Biochemist: The target is a MOSC domain-containing protein from unclassified Nocardioides, which are bacteria, and the sequence may be one domain of it. The binder is a nanobody.
Target: MPQFAFDIADVVDLGDDHEGITLIGPPIGTSGGLEIGDTLLVPTVEGDHTPCECVGFPLVDLGPERASWVRVSVGGVMLDEVLVGARATRQA
Starting nanobody: QVQLVESGGGVVQPGRSLRLSCAASGSISSISVVGWYRQAPGKQRELVASIFIERSRINYADSVKGRFTISRDNSKNTMYLQMNSLKPEDTAVYYCYAVVITTSGSGIKSRALYWGQGTQVTVSS

Predicted structure:
């Protein structure tokens, strides 16, 4: 069974009033779901994956062409550690 | 807007050394991470070494630990990769990269990743 996954196109820090950093990217198929408390394996610029806790799904306006894109906030990784262009996957 | 220029690649025999340089220019005060990736023919790009500047953290791929040393000269905005005890499996195009953090007028922080053009390292037996 395929795991929840998406390719990271952008990453932002929405500021002190938001928990974690927000990963943004196009969805990959219809594979599973992601819920608050799930673990997401996040690719890093150090060439590994860091397990991160899903902490939210912020309402980020990405324009009409990207309305269906994933917006997920995660804890356990810093803004400058995330490898954009690589795939994040939910840990089973 | 950051420009990265690599130099120092070449052809060397196994067991020899090379030193790669990466000169950064442009909006360099916002650089948060610098490092090296490499890509061998038919393989995916892989990490070689990285420096997280504010955290003073250096990381190396297991395959190069003890042989390669990354360093940075703040006054020259230049990063170096000293590659000792080179092996044929180190043959690749080496790319320097930089992660830049920017803050918008609304206070949102975002990041951009910049790559150099690459420099060829060939370790021939």
């Amino acid at each position: 069974m395929p795991q929840f996954a998406f390719d990271i196109a952008d990453v932002v820090d929405l500021g002190d009033d938001h928990e974690g950093i927000t990963l943004i990217g196009p969805p990959i198929g219809t594979s599973g779901g992601l819920e608050i408390g799930d673990t997401l394996l996040v690719p890093t610029v150090e060439g590994d994956h860091t397990p991160c806790e899903c902490v939210g799904f912020p309402l980020v306006d990405l324009g009409p062409e990207r309305a269906s894109w994933v917006r997920v906030s995660v804890g356990g990784v810093m803004l400058d550690e995330v490898l954009v262009g690589a795939r994040a996957t939910r840990q089973a | 807007q950051v420009q990265l220029v690599e130099s120092g690649g070449g052809v060397v025999q196994p067991g020899r050394s090379l030193r790669l340089s990466c000169a950064a220019s442009g909006s360099i005060s916002s650089i948060s991470v610098v490092g090296w990736y490499r890509q061998a023919p038919g393989k995916q790009r892989e990490l070689v070494a990285s420096i997280f500047i504010e955290r003073s953290r250096i990381n190396y791929a297991d395959s190069v630990k003890g042989r390669f040393t990354i360093s940075r000269d703040n006054s020259k905005n230049t990063m170096y990769l000293q590659m000792n005890s080179l092996k044929p499996e180190d043959t690749a195009v080496y790319y320097c990269y930089a992660v830049v953090i920017t803050t918008s007028g609304s206070g949102i922080k975002s990041r951009a990743l910049y790559w150099g053009q690459g420099t060829q390292v060939t370790v021939s037996s």
What does the site look like?

Structural biologist: It mixes acid and grease. On the target, a short helix carries L79, D80 and E81, a loop holds V45 and E46, and a strand runs through V11 and D13 towards L14, with V82 and V84 nearby. Everything here, structures and binding effects alike, is computed and has not been measured in a laboratory. Residues are numbered sequentially along each chain, not by an antibody scheme.

Biochemist: Round one is R55N+Y97I. In the starting design, R55 in CDR2 forms salt bridges with the target's D80 and E81, and Y97 in CDR3 hydrogen-bonds to the backbone of V45. What happens?

Structural biologist: The pair is predicted to be deleterious, so the start remains the working design. Asparagine has no charge to offer the two acids, and isoleucine cannot replace tyrosine's side-chain hydrogen bond. Either loss could contribute. The variant's pose is too uncertain to read new contacts.

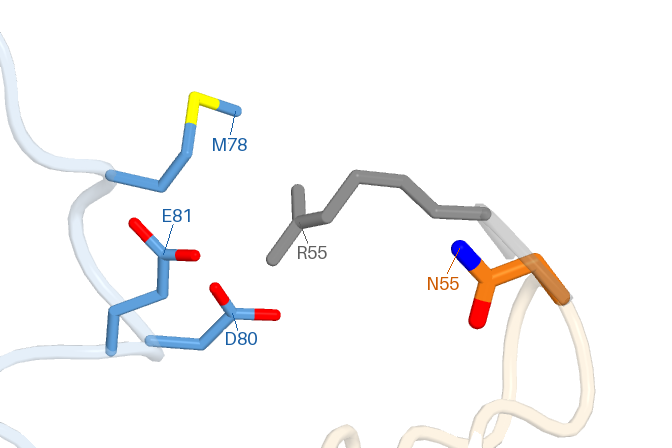
Close-up of R55N, with the old side chain gray, the new one orange and the target's M78, D80 and E81 blue. Here and below, any dashes link polar atoms that lie close in one sampled model; the text counts only contacts that most of the models share.

Biochemist: Round two, F52G+R55L. F52, also in CDR2, lies against the target's V45, E46, D80 and E81, beside R55.

Structural biologist: Predicted binding is weaker, and the working design is unchanged. Glycine removes the whole aromatic side chain and leucine removes the positive charge, so the likely cost is lost packing, lost salt bridges or both. The model gives no dependable new contacts.

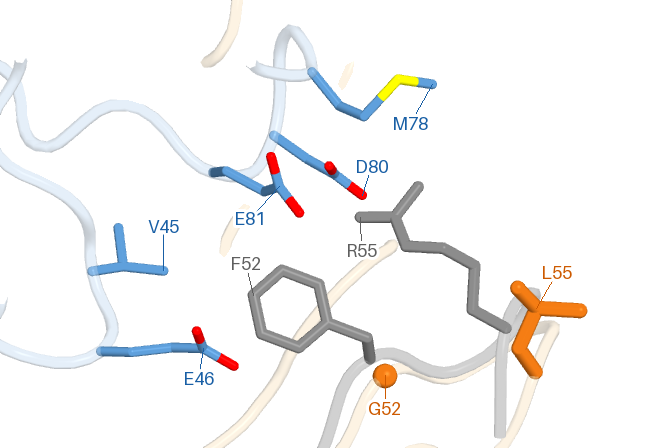
Close-up of F52G+R55L, laid onto the earlier design's pose, with the target's V45, E46, M78, D80 and E81.

Biochemist: Round three moves to CDR3 with K109M+L113F. K109 pairs with the target's D13 backbone to backbone, and L113 only grazes L83.

Structural biologist: This one is predicted to be deleterious too, and is not carried forward. The reason is unclear: K109's hydrogen bond comes from its backbone, which methionine also has, and the variant's pose is unreliable.

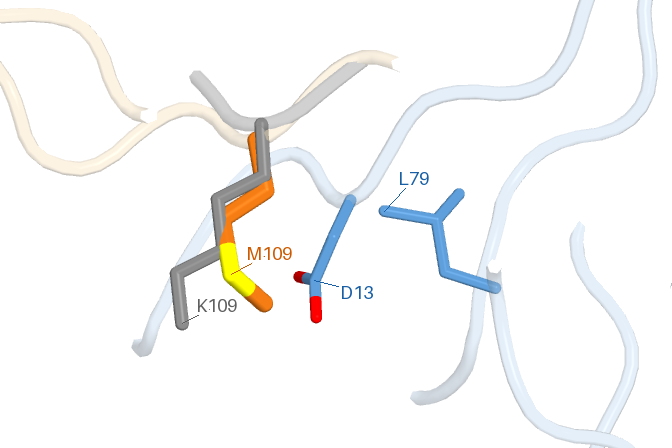
Close-up of K109M, with the target's D13 and L79.

Biochemist: Round four is V33Y+V99L. V33 in CDR1 and V99 in CDR3 are both small, and both touch the target's D80.

Structural biologist: Predicted binding is much stronger, and the pair enters the working design. Y33 now rests on V45, while L99 stays on D80. Tyrosine's larger aromatic surface probably helps, but the mutations came together. There are also losses: Y37 and Y97 give up their hydrogen bonds to V45's backbone.

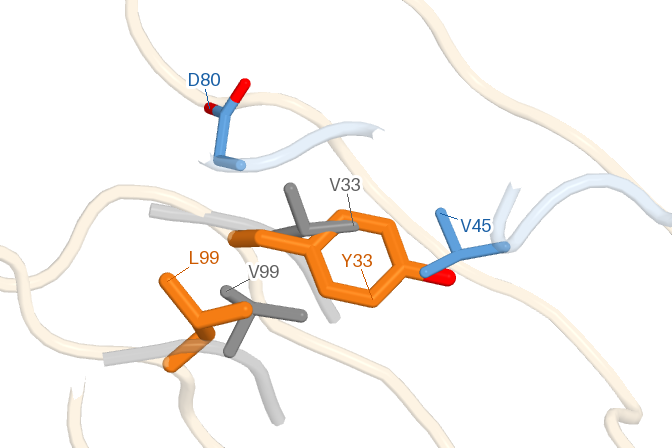
Close-up of V33Y+V99L, with the target's V45 and D80.

Biochemist: Round five, F52I+N59S. F52 still covers V45, E46, D80 and E81, and N59, in CDR2 as well, touches E46.

Structural biologist: The pair is predicted to be strongly deleterious, so both residues stay. Isoleucine is greasy but lacks the flat aromatic ring, and serine is shorter than asparagine. Which change matters more can't be told, and no trustworthy new contacts emerge.

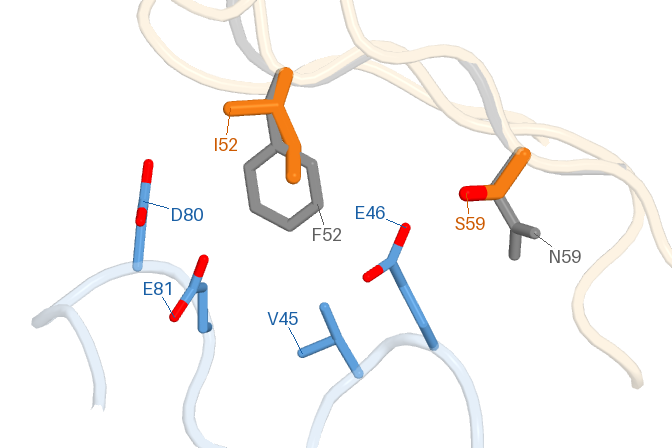
Close-up of F52I+N59S, laid onto the earlier design's pose, with the target's V45, E46, D80 and E81.

Biochemist: Round six is a single mutation, S110R. This CDR3 serine sits at the edge of V11 and V12 on the target, hardly in contact.

Structural biologist: It is predicted to be beneficial, and R110 joins the working design. The long arginine lies against V12, where serine was too short to do much. Its positive charge may also suit this acidic neighbourhood, with D10 close by.

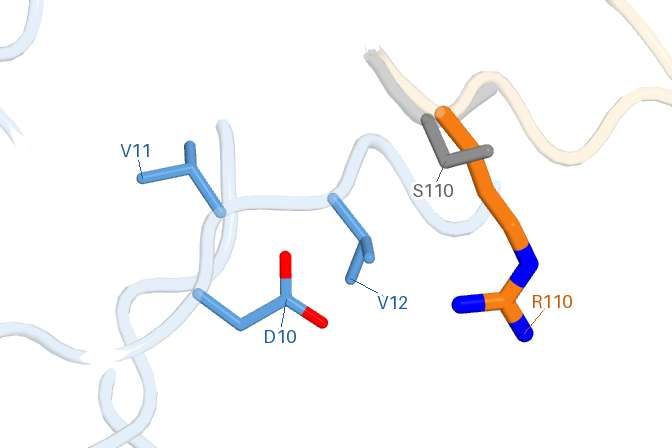
Close-up of S110R, with the target's D10, V11 and V12.

Biochemist: Round seven puts another arginine nearby: I108R. I108 packs against the target's L14.

Structural biologist: Here the prediction is strongly deleterious, and I108 stays. The likely reason is that a charged side chain is a poor partner for leucine, whereas isoleucine is a natural one. The pose itself is uncertain.

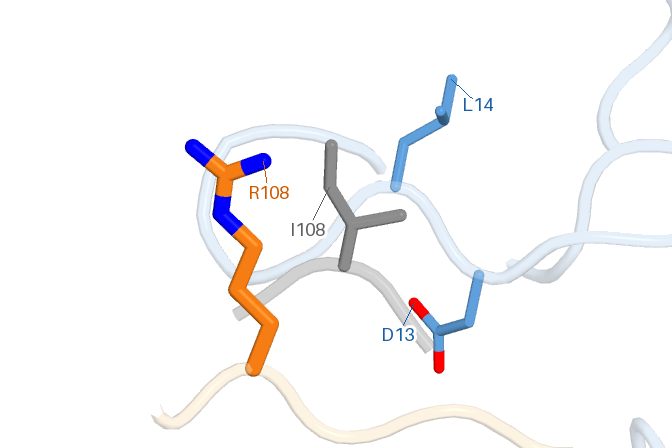
Close-up of I108R, laid onto the earlier design's pose, with the target's D13 and L14.

Biochemist: Round eight, Y33F+R55F. Y33 packs on V45, and R55 holds its salt bridges to D80 and E81.

Structural biologist: Predicted binding is far weaker, and the working design stands. Phenylalanine at 55 removes a positive charge facing two acids, a plausible cause. Y33F removes only a hydroxyl, but its share can't be separated, and the new pose can't be trusted.

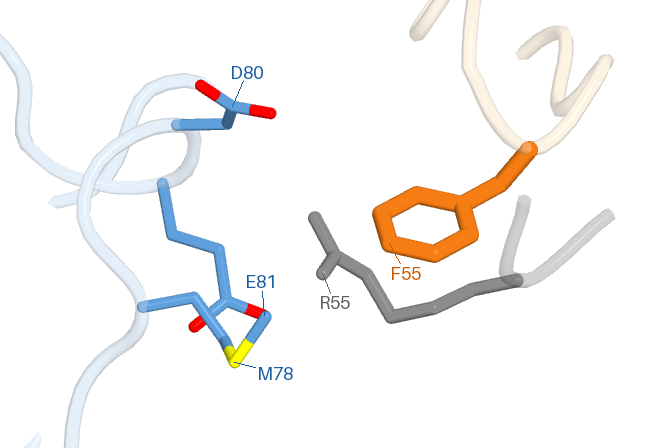
Close-up of R55F, with the target's M78, D80 and E81.

Biochemist: Round nine, S32Y+R111L. S32 in CDR1 hydrogen-bonds to D80. R111 in CDR3 packs on L79 and hydrogen-bonds to the backbones of L79 and V82.

Structural biologist: The combination is predicted to be deleterious and is dropped. The nanobody is modelled in a different place, with L111 among the target's F4, F57 and V70, and Y32 on L59. Leucine's side chain can't form R111's hydrogen bonds, which may be why the original placement is lost.

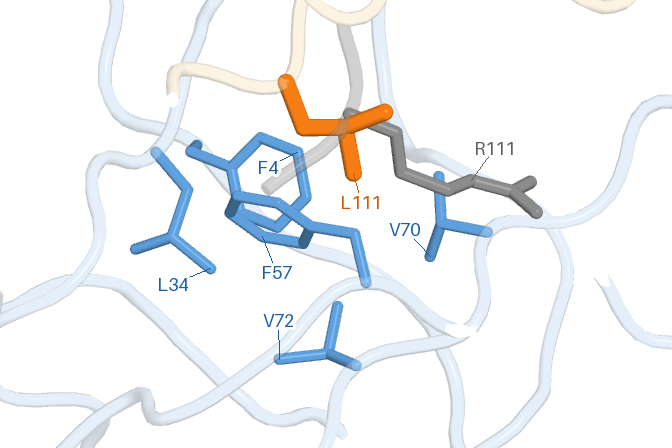
Close-up of R111L, with the old binder laid onto the new pose and the target's F4, L34, F57, V70 and V72.

Biochemist: Round ten tests F52 alone, with F52Y, adding just a hydroxyl.

Structural biologist: It is predicted to be strongly deleterious, so F52 remains. Y52 gains a hydrogen bond to D80 but leaves V45 and E46, and R55 loses its salt bridge with D80. Y33 picks up contacts with E46 and D80, so the contacts only partly explain so large a drop.

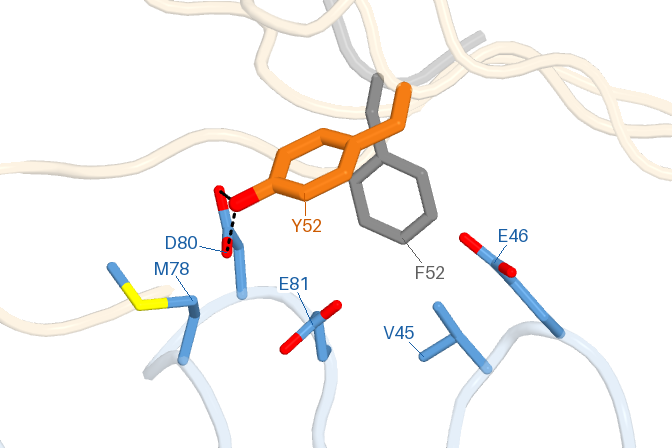
Close-up of F52Y, with the target's V45, E46, M78, D80 and E81.

Biochemist: Round eleven is S32R+F52H, at the D80 hydrogen bond and the aromatic patch.

Structural biologist: Predicted binding is much weaker, and neither mutation is kept. Histidine is smaller and more polar than phenylalanine, so it probably covers V45 less well. Arginine's charge might have been expected to suit D80, but the pose is too unsure to show what it does.

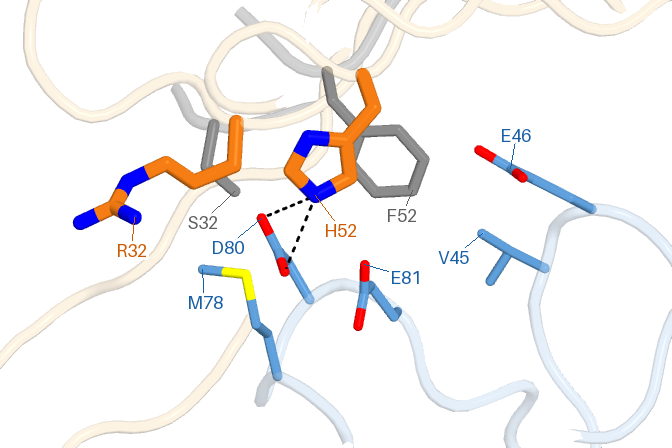
Close-up of S32R+F52H, with the target's V45, E46, M78, D80 and E81.

Biochemist: Round twelve, R57H+R110M. R57 in CDR2 forms salt bridges with E46 and E81, and R110 is the arginine on V12.

Structural biologist: The pair is predicted to be strongly deleterious, and both arginines stay. Histidine is shorter and often uncharged, so weaker pairing with the glutamates is a fair inference. Methionine also gives up a charge, and the two effects can't be split.

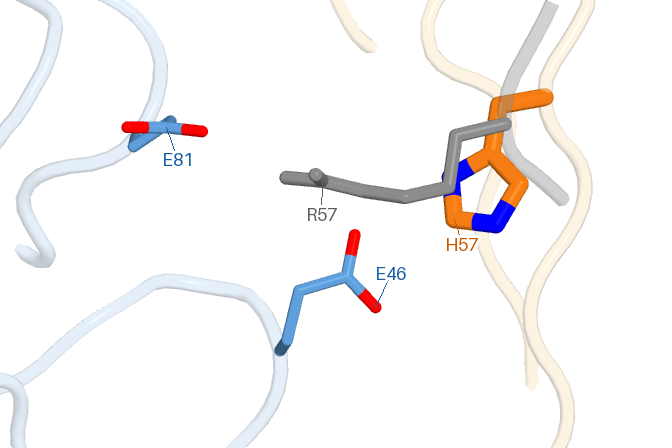
Close-up of R57H, with the target's E46 and E81.

Biochemist: Round thirteen, L99V+R111N. The first restores the starting valine against D80, and the second shortens the arginine at L79 and V82.

Structural biologist: It is predicted to be highly beneficial, and both enter the working design. N111 keeps the side-chain hydrogen bonds to the backbones of L79 and V82, packs on V11, L79 and V84, and pairs with V11 backbone to backbone. V99 still touches D80. Y33 spreads onto E46, D80 and E81 as F52 leaves V45, E46 and D80. A compact polar side chain seems to suit position 111, though the pair isn't separated.

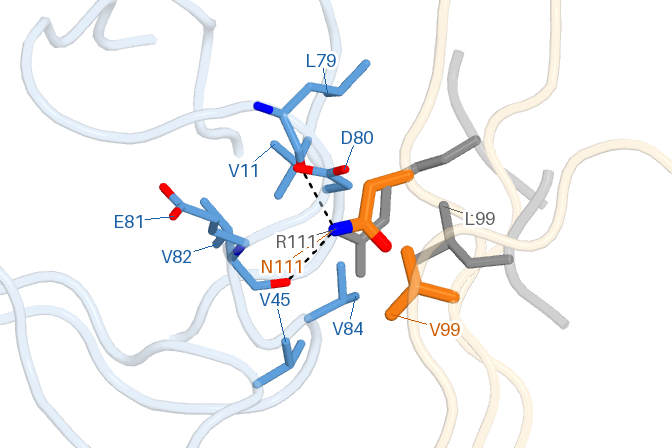
Close-up of L99V+R111N, with the target's V11, V45, L79, D80, E81, V82 and V84.

Biochemist: Round fourteen is L113R. This CDR3 leucine now packs on V84.

Structural biologist: Predicted binding is weaker, and L113 stays. Arginine still touches V84, but a charged group is probably a poorer match for valine than leucine is. Y33 also loses E46, D80 and E81, while F52 returns to V45, E46 and D80.

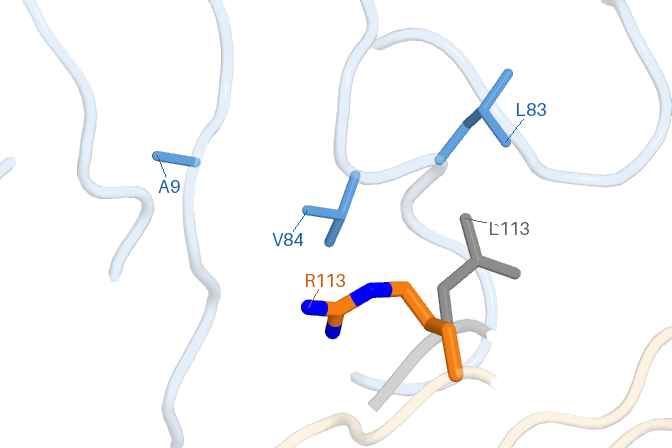
Close-up of L113R, with the target's A9, L83 and V84.

Biochemist: Round fifteen, N111H, keeps a polar side chain but a bulkier one.

Structural biologist: It is predicted to be deleterious, so N111 stays. H111 preserves the hydrogen bonds and even adds contacts with D80 and V82. Its bulk may disturb the neighbours, since I108 loses V12 and R110 loses D10, but the contacts give no firm explanation.

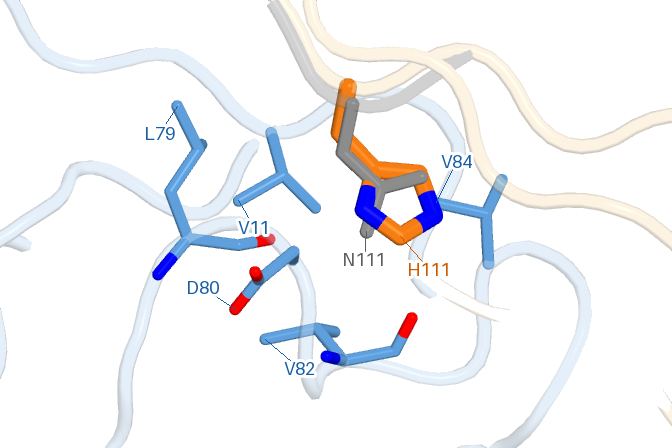
Close-up of N111H, with the target's V11, L79, D80, V82 and V84.

Biochemist: Round sixteen, Y33L+N59D. Y33 spans V45, E46, D80 and E81, and N59 hydrogen-bonds to E46's backbone.

Structural biologist: The prediction is strongly deleterious, and the working design holds. L33 reaches only V45, and D59 puts a negative charge close to E46, where repulsion is likely. F52 regains V45, E46 and D80, evidently without making up the loss. The blame can't be divided.

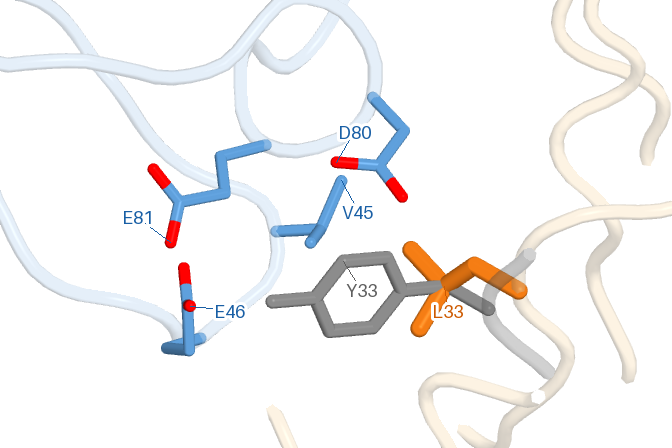
Close-up of Y33L, with the target's V45, E46, D80 and E81.

Biochemist: Round seventeen, Y33H+Y97L. Y97 both packs on V45 and hydrogen-bonds to its backbone.

Structural biologist: Predicted binding is far weaker, and neither is adopted. H33 touches only V45, and L97 keeps the packing but cannot make the side-chain hydrogen bond. Losing tyrosine's reach and polarity fits the result, though the two changes are not isolated.

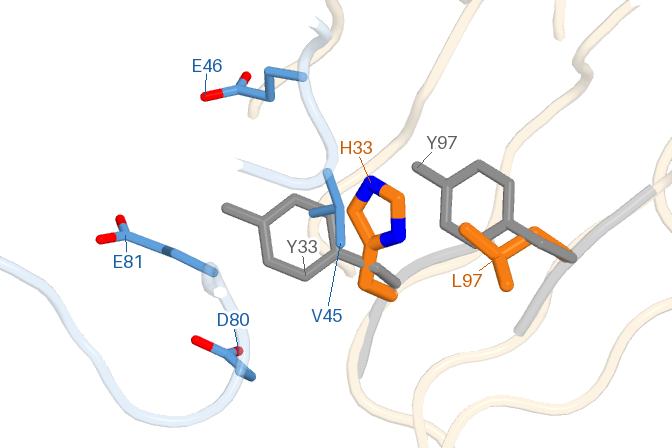
Close-up of Y33H+Y97L, with the target's V45, E46, D80 and E81.

Biochemist: So which design is best overall?

Structural biologist: The one from round thirteen. It differs from the start by V33Y, S110R and R111N, since position 99 is valine again, and its predicted binding is far stronger than the start's.
Final nanobody: QVQLVESGGGVVQPGRSLRLSCAASGSISSISYVGWYRQAPGKQRELVASIFIERSRINYADSVKGRFTISRDNSKNTMYLQMNSLKPEDTAVYYCYAVVITTSGSGIKRNALYWGQGTQVTVSS

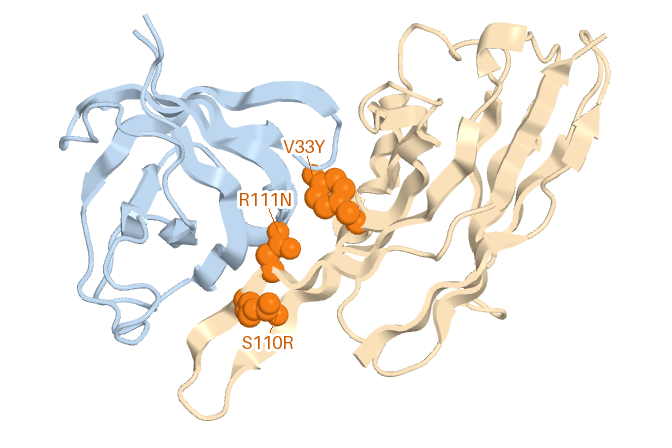
The whole final complex, with the target pale blue, the binder pale orange and the side chains that differ from the start as orange spheres.

Biochemist: What does this target want from a binder?

Structural biologist: The predictions favor an aromatic, polar tyrosine at 33, spanning V45 and the acids E46, D80 and E81. Leucine, histidine and phenylalanine there all came in losing pairs. Tyrosine at 97 serves V45's backbone, again judged only from pairs. Position 52 favors phenylalanine: even tyrosine alone is predicted to hurt, although those tests precede Y33's spread over the same ground.

Around the acids, keep positive charge at 55 and 57, and avoid a negative one at 59, with the caution that every test there was paired. At 110, arginine beats serine on its own, and the final model shows it in a salt bridge with D10.

Against L14 and V84, keep I108 and L113 greasy, because arginine alone is predicted to hurt at either. At 111, asparagine is favored: histidine alone does worse, and leucine fails in a pair. The broad lesson is to match charge to the acids and grease to the grease, and to remember that contacts alone don't explain every result.